# Mutating a minibinder against an HK97 gp10 family phage protein

The target is an HK97 gp10 family phage protein from a Polyangiaceae bacterium.

Target sequence: MPIRIPADVPKLVAREKREARVRKAQSDALERTKARAKALERAGAAEPARRALGFARALAKKLALPPGGIRIFVDHRGRCITRAWVMPDGSLYIQHVVQPFAVFNVHVRRKSDLLDKAPAHFIHALAAAIDSREVWKHVRENR

Starting binder sequence: QDFSFDESDPDYQELKEKADKYLDENPDDAYGMSDEDFEKLMKKVMKDEEQFKKWLKIKKKMWKAYKKKYLEQ

Here is the predicted structure of the unmutated complex.
């Protein structure tokens, strides 16, 4: 006996296809919204990133920094700790710590490196610490 | 905005417990070192090469999640 397909199966298949298209469209729209938000976040950090690198270059010209550089800032956010050093060549060395496991180090020579390799909230916090001169407390403590 | 990571992996929980215990007992060995030096430290902390390789695998997963969360990549 061949298996007979119920008469309403084509309607059920068509409904499933329509619902899948709706879910994909919603998912695609959400992804575009996330991408736009990320781009705005990056754009908003561009000037703070320029100021932070400008500070690093100026500091390295002004002071004879040790080969390992000097730490100028530490930011704590939950289990994440982000630290920045100014190196003798005027670049930034950035350490990302995710407790308890992981240390990641990145070297930042250009503004795009900083925007790509450090969180936007860290870039803003570092720039604010430079503007308020809080980084000079770290500089004095770590000479 | 705290970083979150899927902590359900039993290997993660085992390794987290060991790392936490070591760092609690040795607070001066904490996270002030390079990732290369930290890797050498964790090689000493882990029981054997198999456990160290599990730690490296979890570390790479954390870095990928961190980049996805916070970095433009």
């Amino acid at each position: 006996m061949p298996i007979r397909i119920p008469a309403d199966v084509p309607k059920l298949v068509a409904r499933e296809k329509r619902e899948a298209r709706v879910r994909k469209a919603q998912s695609d729209a959400l992804e575009r919204t996330k991408a736009r938000a990320k781009a705005l976040e990056r754009a908003g950090a561009a000037e703070p990133a320029r100021r932070a690198l400008g500070f690093a270059r100026a500091l390295a010209k002004k002071l004879a920094l040790p080969p390992g550089g000097i730490r100028i800032f530490v930011d704590h956010r939950g289990r994440c700790i982000t630290r920045a050093w100014v190196m003798p060549d005027g670049s930034l060395y950035i350490q990302h710590v995710v407790q308890p496991f992981a240390v990641f180090n990145v070297h930042v020579r250009r503004k795009s490196d900083l925007l790509d390799k450090a969180p936007a909230h860290f870039i803003h916090a570092l720039a604010a610490a430079i503007d308020s001169r809080e980084v000079w407390k770290h500089v004095r403590e770590n000479r | 905005q705290d970083f979150s990571f899927d902590e359900s992996d039993p290997d993660y929980q085992e390794l987290k417990e060991k790392a936490d215990k070591y760092l609690d007992e040795n607070p001066d060995d904490a996270y002030g070192m390079s990732d290369e030096d930290f890797e050498k430290l964790m090689k000493k902390v882990m029981k054997d090469e198999e456990q160290f390789k599990k730690w490296l695998k979890i570390k790479k997963k954390m870095w990928k999640a961190y980049k996805k969360k916070y970095l433009e990549q």

All structures and outcomes here are computational predictions about the binding interface, not measurements.

Candidate 1. The predicted effect of the binder mutations D35N/I58E on binding is unfavorable. In the parent sequence, the best design so far, D35 in helix 2 rests against target V103, and I58 in helix 3 against target F101. The candidate cannot be placed reliably on the target. A charge beside the F101 ring is a plausible cause, though the two mutations are not tested separately.

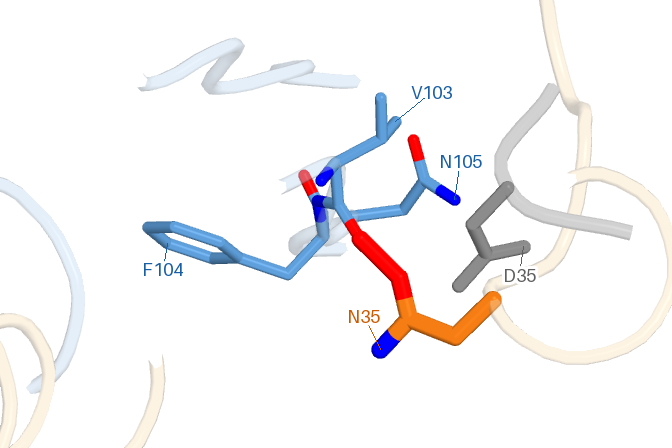
D35N near target V103, F104 and N105, with the old side chain in gray, the new one in orange and target residues in blue. These views use one predicted model apiece and draw its polar contacts as dashes; the description keeps to bonds found in a majority of the models.

Candidate 2. Predicted binding after M62F is far worse than that of the parent sequence. The binder's M62, in helix 3, lies against target V98 and F101, and with phenylalanine there, no convincing complex emerges. A flexible methionine probably fits this hydrophobic spot in a way that a rigid ring cannot.

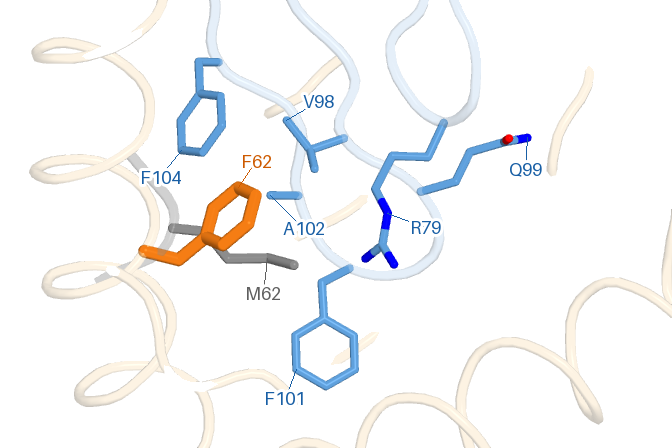
M62F overlaid on the parent's pose, near target V98, F101 and A102.

Candidate 3. The Y31E variant shows better predicted binding. The binder's loop tyrosine touches target V97, Q99, P100 and V103, with backbone hydrogen bonds to R83 and Q95. Glutamate instead forms a salt bridge with target R71 and lies against R83 and W85, suggesting that an acid suits this arginine-rich patch. Nearby, binder A30 and G32 gain backbone hydrogen bonds to target Q95, and G32 another to Y93. Y31E is carried forward.

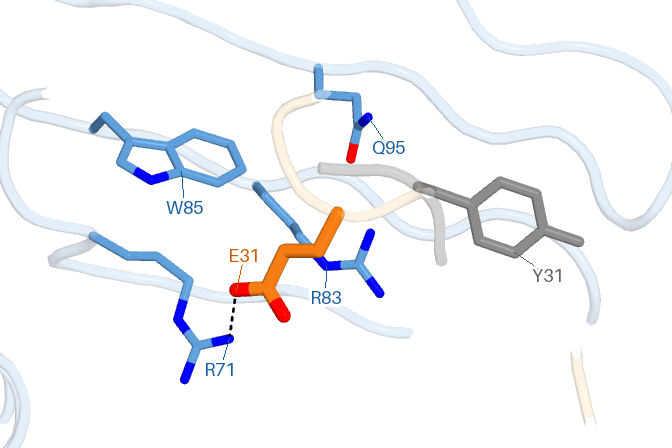
Y31E among target R71, R83, W85 and Q95, with the old binder overlaid on the new pose.

Candidate 4. For Y66H, the computed verdict is strongly unfavorable. From binder helix 3, Y66 contacts target C80, H96 and V98 and hydrogen bonds to H96. The histidine version has no dependable placement, perhaps because its smaller, more polar ring cannot cover the same surface.

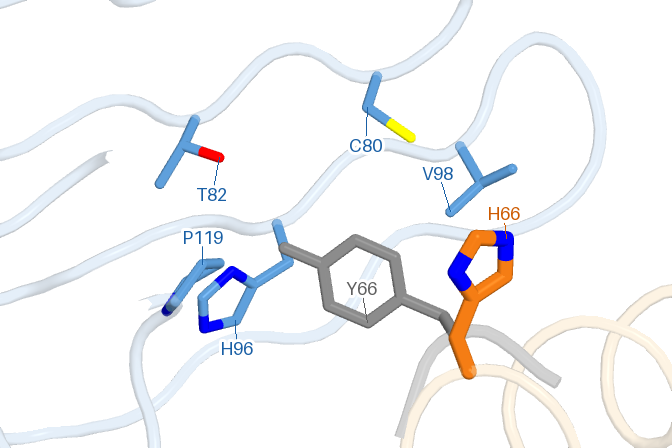
Y66H overlaid on the parent's pose, beside target C80, H96 and V98.

Candidate 5. With F3M/Y12L, modelled binding is worse than the parent's. In the binder's opening loop, methionine keeps the contacts of F3 with target C80 and V98 but loses R79. In helix 1, leucine gives up both the Y12 hydrogen bond to target R79 and its contact with F101. Binder F5 now reaches F101, apparently without making up for these losses.

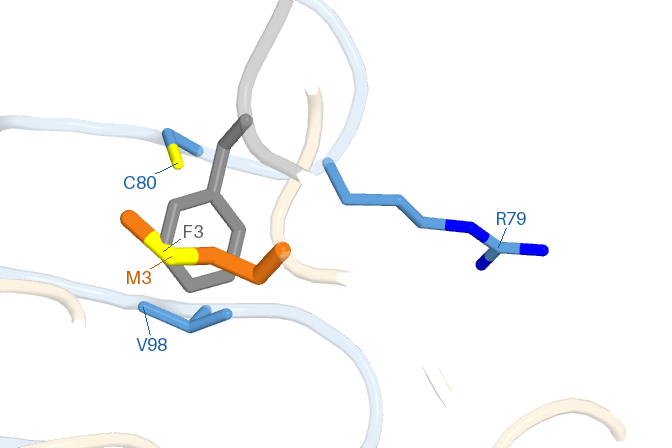
F3M beside target R79, C80 and V98.

Candidate 6. The A30S/F38Y variant is predicted to bind better. Binder loop residue 30 keeps its backbone hydrogen bond to target Q95. In helix 2, Y38 retains the contact with target V103, adds one with P100 and hydrogen bonds to the P100 backbone. The added tyrosine hydroxyl offers a likely explanation, although this pair alone cannot establish it. Both mutations join the parent sequence.

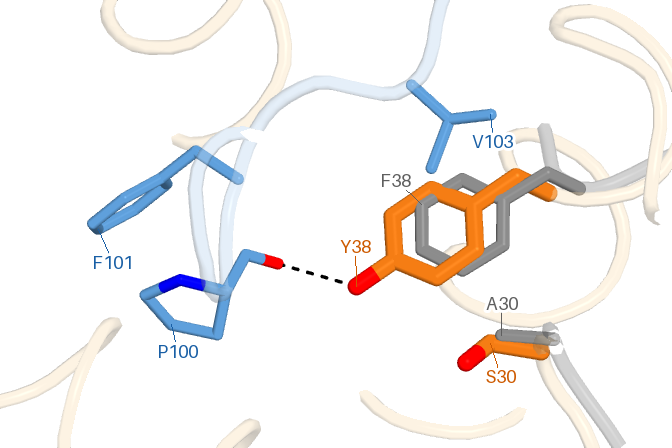
A30S/F38Y, with target P100, F101 and V103.

Candidate 7. The prediction for W55Y is unfavorable. Both rings reach target F101 from binder helix 3, and tyrosine even adds a hydrogen bond to its backbone. Among other shifts, however, binder K59 loses contact with F101, and binder K16 comes close to the like charge of target R79. The larger tryptophan may support the surrounding packing better.

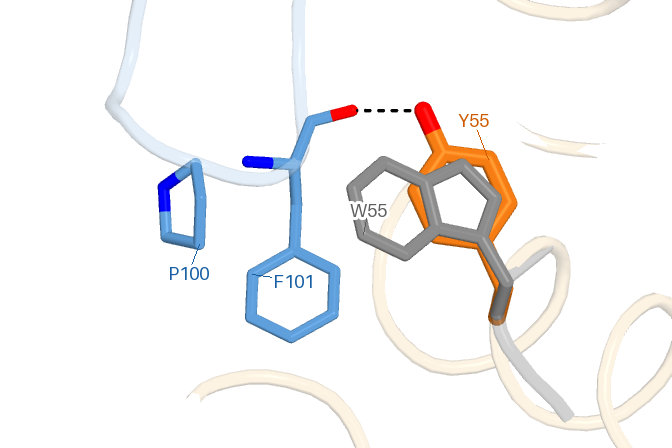
W55Y next to target P100 and F101.

Candidate 8. Binding after L15N/L71M is expected to be far worse than the parent's. Binder L15, in helix 1, touches target F101, while L71 in the tail meets target K117, A118 and P119. No trustworthy bound arrangement is found for the candidate. Polar asparagine may be a poor neighbor for F101, but either mutation could be responsible.

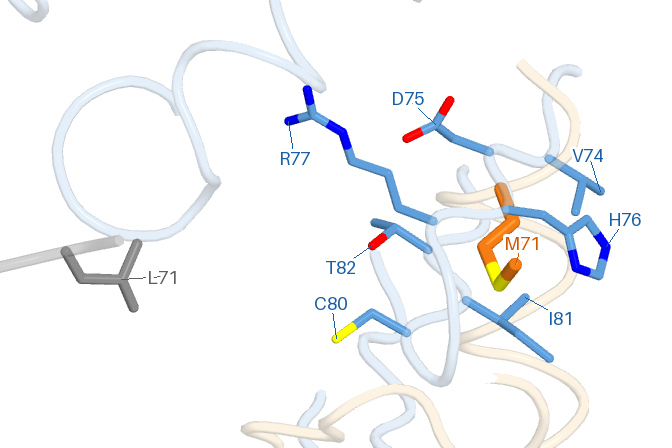
L71M overlaid on the parent's pose, with target residues including H76, R77 and C80.

Candidate 9. The Y38L/K69E variant shows much poorer predicted binding. In the parent, binder Y38 engages target P100 and V103, whereas K69 in helix 3 only grazes target K38. The candidate's position on the target is uncertain. Leucine lacks both the ring and the hydroxyl of tyrosine, which could matter, as could the charge reversal at 69.

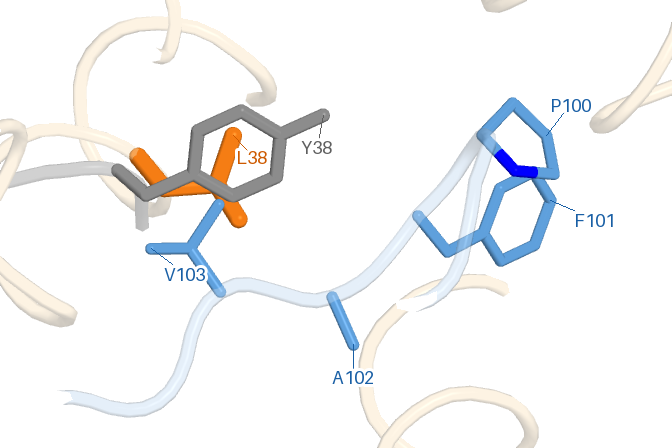
Y38L beside target P100, F101, A102 and V103.

Candidate 10. L23A/G32D comes out as strongly unfavorable in the prediction. Binder L23, in helix 1, leans on target P100, and loop residue G32 makes backbone hydrogen bonds to target Y93 and Q95. The mutated binder finds no reliable fit. Alanine may leave P100 less covered, and aspartate may disturb a loop shape that glycine allows.

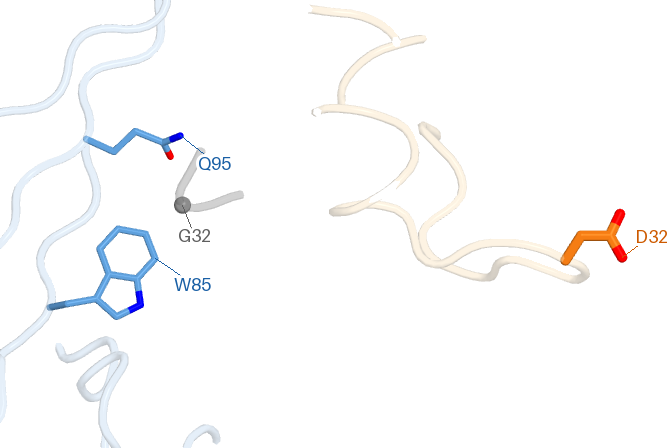
G32D overlaid on the parent's pose, near target W85 and Q95.

Candidate 11. Computed binding after W63I/E72R is better than that of the parent sequence. In binder helix 3, I63 keeps tryptophan's contact with target F104 and adds A102, while binder K67 and L71 also reach F104. In the tail, E72 only brushes target K38, but R72 lies against target R42 and D116, bonding backbone to backbone with D116. Together these gains seem to outweigh the like charge of R42 and a few contacts lost elsewhere. Both mutations are kept.

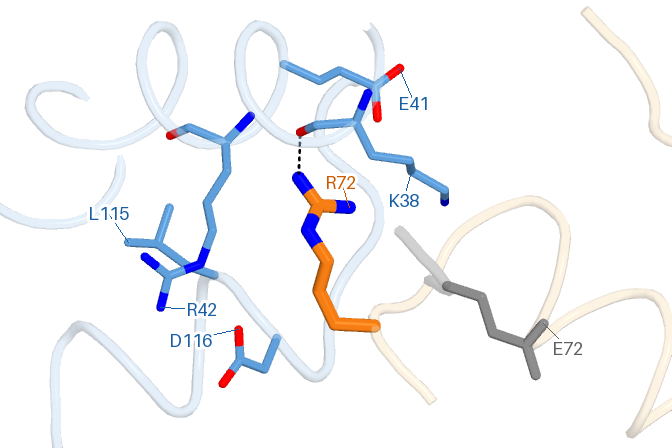
E72R near target K38, R42 and D116.

Candidate 12. The I63F variant shows much poorer modelled binding. Phenylalanine still touches target F104 but loses A102. Binder Y66 and K67 also lose F104, and L23 loses target P100. Compact, branched isoleucine appears to let its neighbors settle against the target more readily than a ring does.

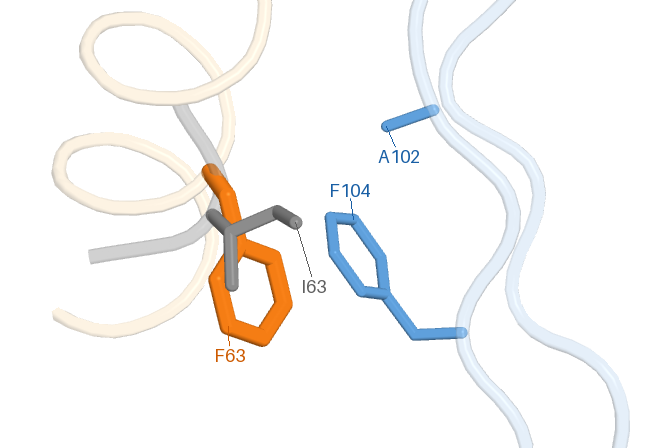
I63F beside target A102 and F104.

Candidate 13. For S30D/Y38R, the predicted effect is strongly unfavorable. Binder D30 forms a salt bridge with target R83 in place of hydrogen bonds to R83 and Q95. Binder R38 keeps target V103 but lets go of P100. The whole binder shifts, its K16 leaving target P100 and F101 and its E31 leaving R83. One new salt bridge seems unable to offset that disruption.

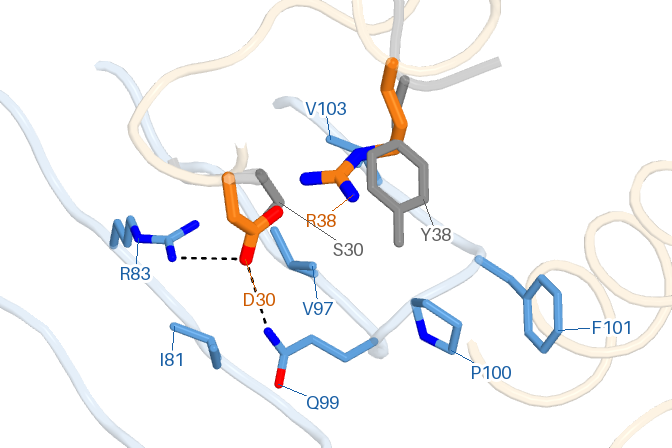
S30D/Y38R, with target residues including R83, P100 and V103.

Candidate 14. After E7Y, predicted binding falls below the parent's. E7, in the binder's opening loop, forms a salt bridge with target R79, whereas tyrosine merely rests against it. The charge pairing is probably what makes this contact useful.

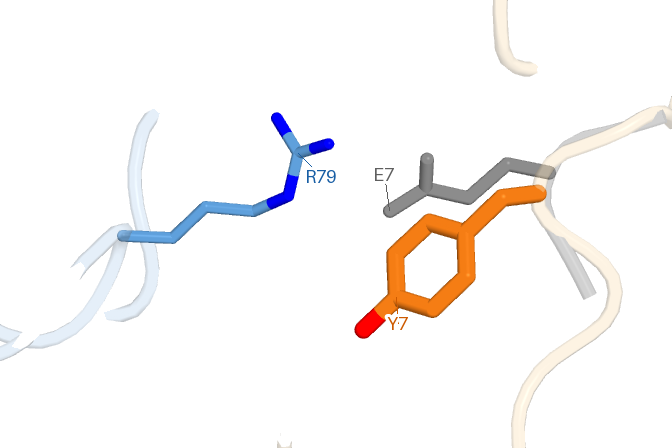
E7Y next to target R79.

Candidate 15. The Y12E variant is expected to bind far more poorly. Binder Y12 both hydrogen bonds to target R79 and touches F101, and with glutamate the complex is no longer well defined. An acid might suit the arginine, but it is presumably a poor substitute for a ring beside F101.

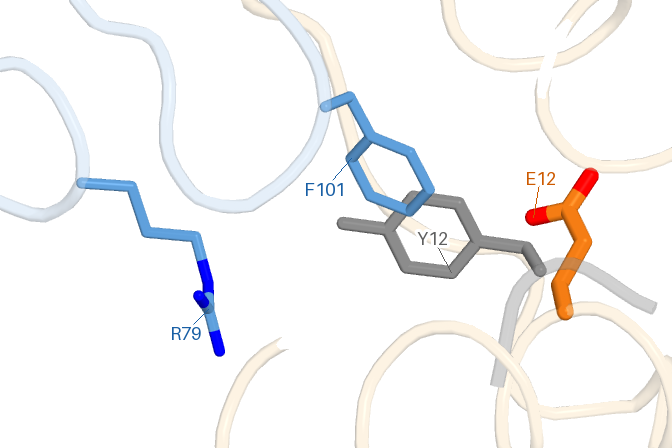
Y12E near target R79 and F101.

Candidate 16. The computed verdict on E7W/K69Q is strongly unfavorable. Like tyrosine before it, tryptophan at binder position 7 touches target R79 without a salt bridge. Q69 preserves the backbone hydrogen bond to target K38, while binder D35 loses target V103. The missing charge pair likely contributes, but the contacts do not fully explain so large a drop.

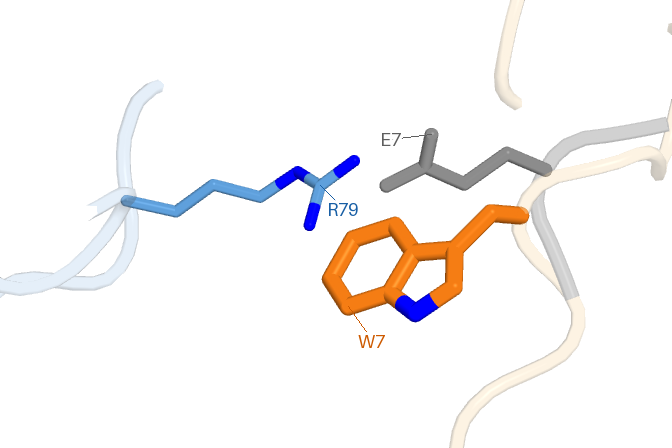
E7W beside target R79.

Candidate 17. Predicted binding after S30A is on par with that of the parent sequence. Alanine loses the hydrogen bond to target R83 but keeps the backbone bond to Q95, and a few contacts change elsewhere. The serine hydroxyl thus looks dispensable, which points to F38Y as the main contributor in candidate 6. The parent keeps S30.

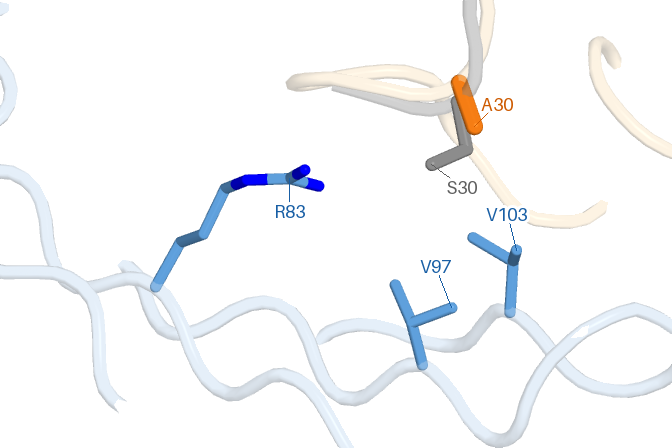
S30A, with target R83, V97 and V103.

Candidate 18. The Y66F/R72E variant shows poorer computed binding. Binder F66 loses the hydrogen bond to target H96 and the contact with C80, though it gains P119. Binder E72 leaves target R42 and D116 and only skims K38, while binder K67 and L71 lose target F104. Several backbone hydrogen bonds return elsewhere, seemingly too little to compensate. The cost cannot be assigned to either mutation alone.

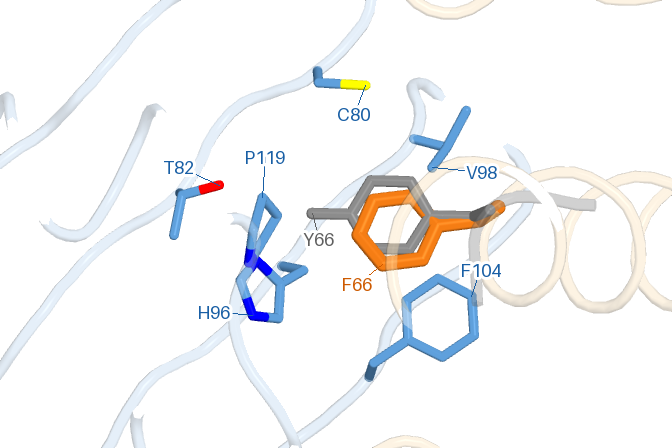
Y66F among target C80, H96, V98, F104 and P119.

Candidate 19. Y12R/Y38V is predicted to be strongly unfavorable. It removes two binder tyrosines, one spanning target R79 and F101 and the other P100 and V103, and no credible complex remains. Arginine may be repelled by R79, and valine has no hydroxyl to offer the P100 backbone.

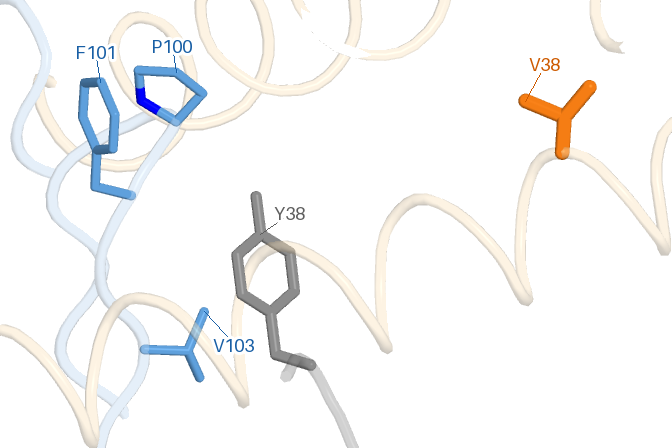
Y38V overlaid on the parent's pose, near target P100, F101 and V103.

The best design overall is candidate 11, which carries A30S/Y31E/F38Y/W63I/E72R and is predicted to bind far better than the starting binder.

Final binder sequence: QDFSFDESDPDYQELKEKADKYLDENPDDSEGMSDEDYEKLMKKVMKDEEQFKKWLKIKKKMIKAYKKKYLRQ

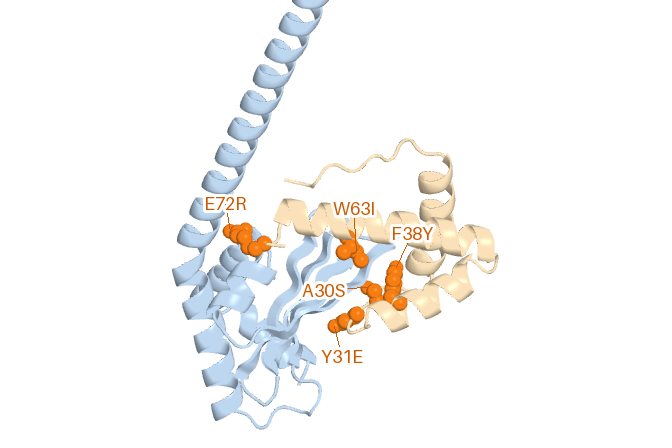
The final complex, with the target in pale blue, the binder in pale orange and side chains that differ from the start as orange spheres.

The predictions favor a binder that closely covers the target's largely hydrophobic stretch from V98 to F104. Binder Y12, L15, W55, I58 and M62 surround target F101, and I63 meets A102 and F104. Shape appears to matter, with tryptophan preferred at 55, flexible methionine at 62 and branched isoleucine at 63. Tyrosines at binder positions 12, 38 and 66 each combine packing with a hydrogen bond.

Around that center, the predictions favor glutamates at binder positions 7 and 31, paired with target R79 and R71. Position 30 accepts serine or alanine, and arginine at 72 is favored in company with I63. They argue against phenylalanine at 62 or 63, histidine at 66, replacing the nonpolar contacts around target F101 with charged or small polar side chains, and trading the salt bridge at 7 for an aromatic ring.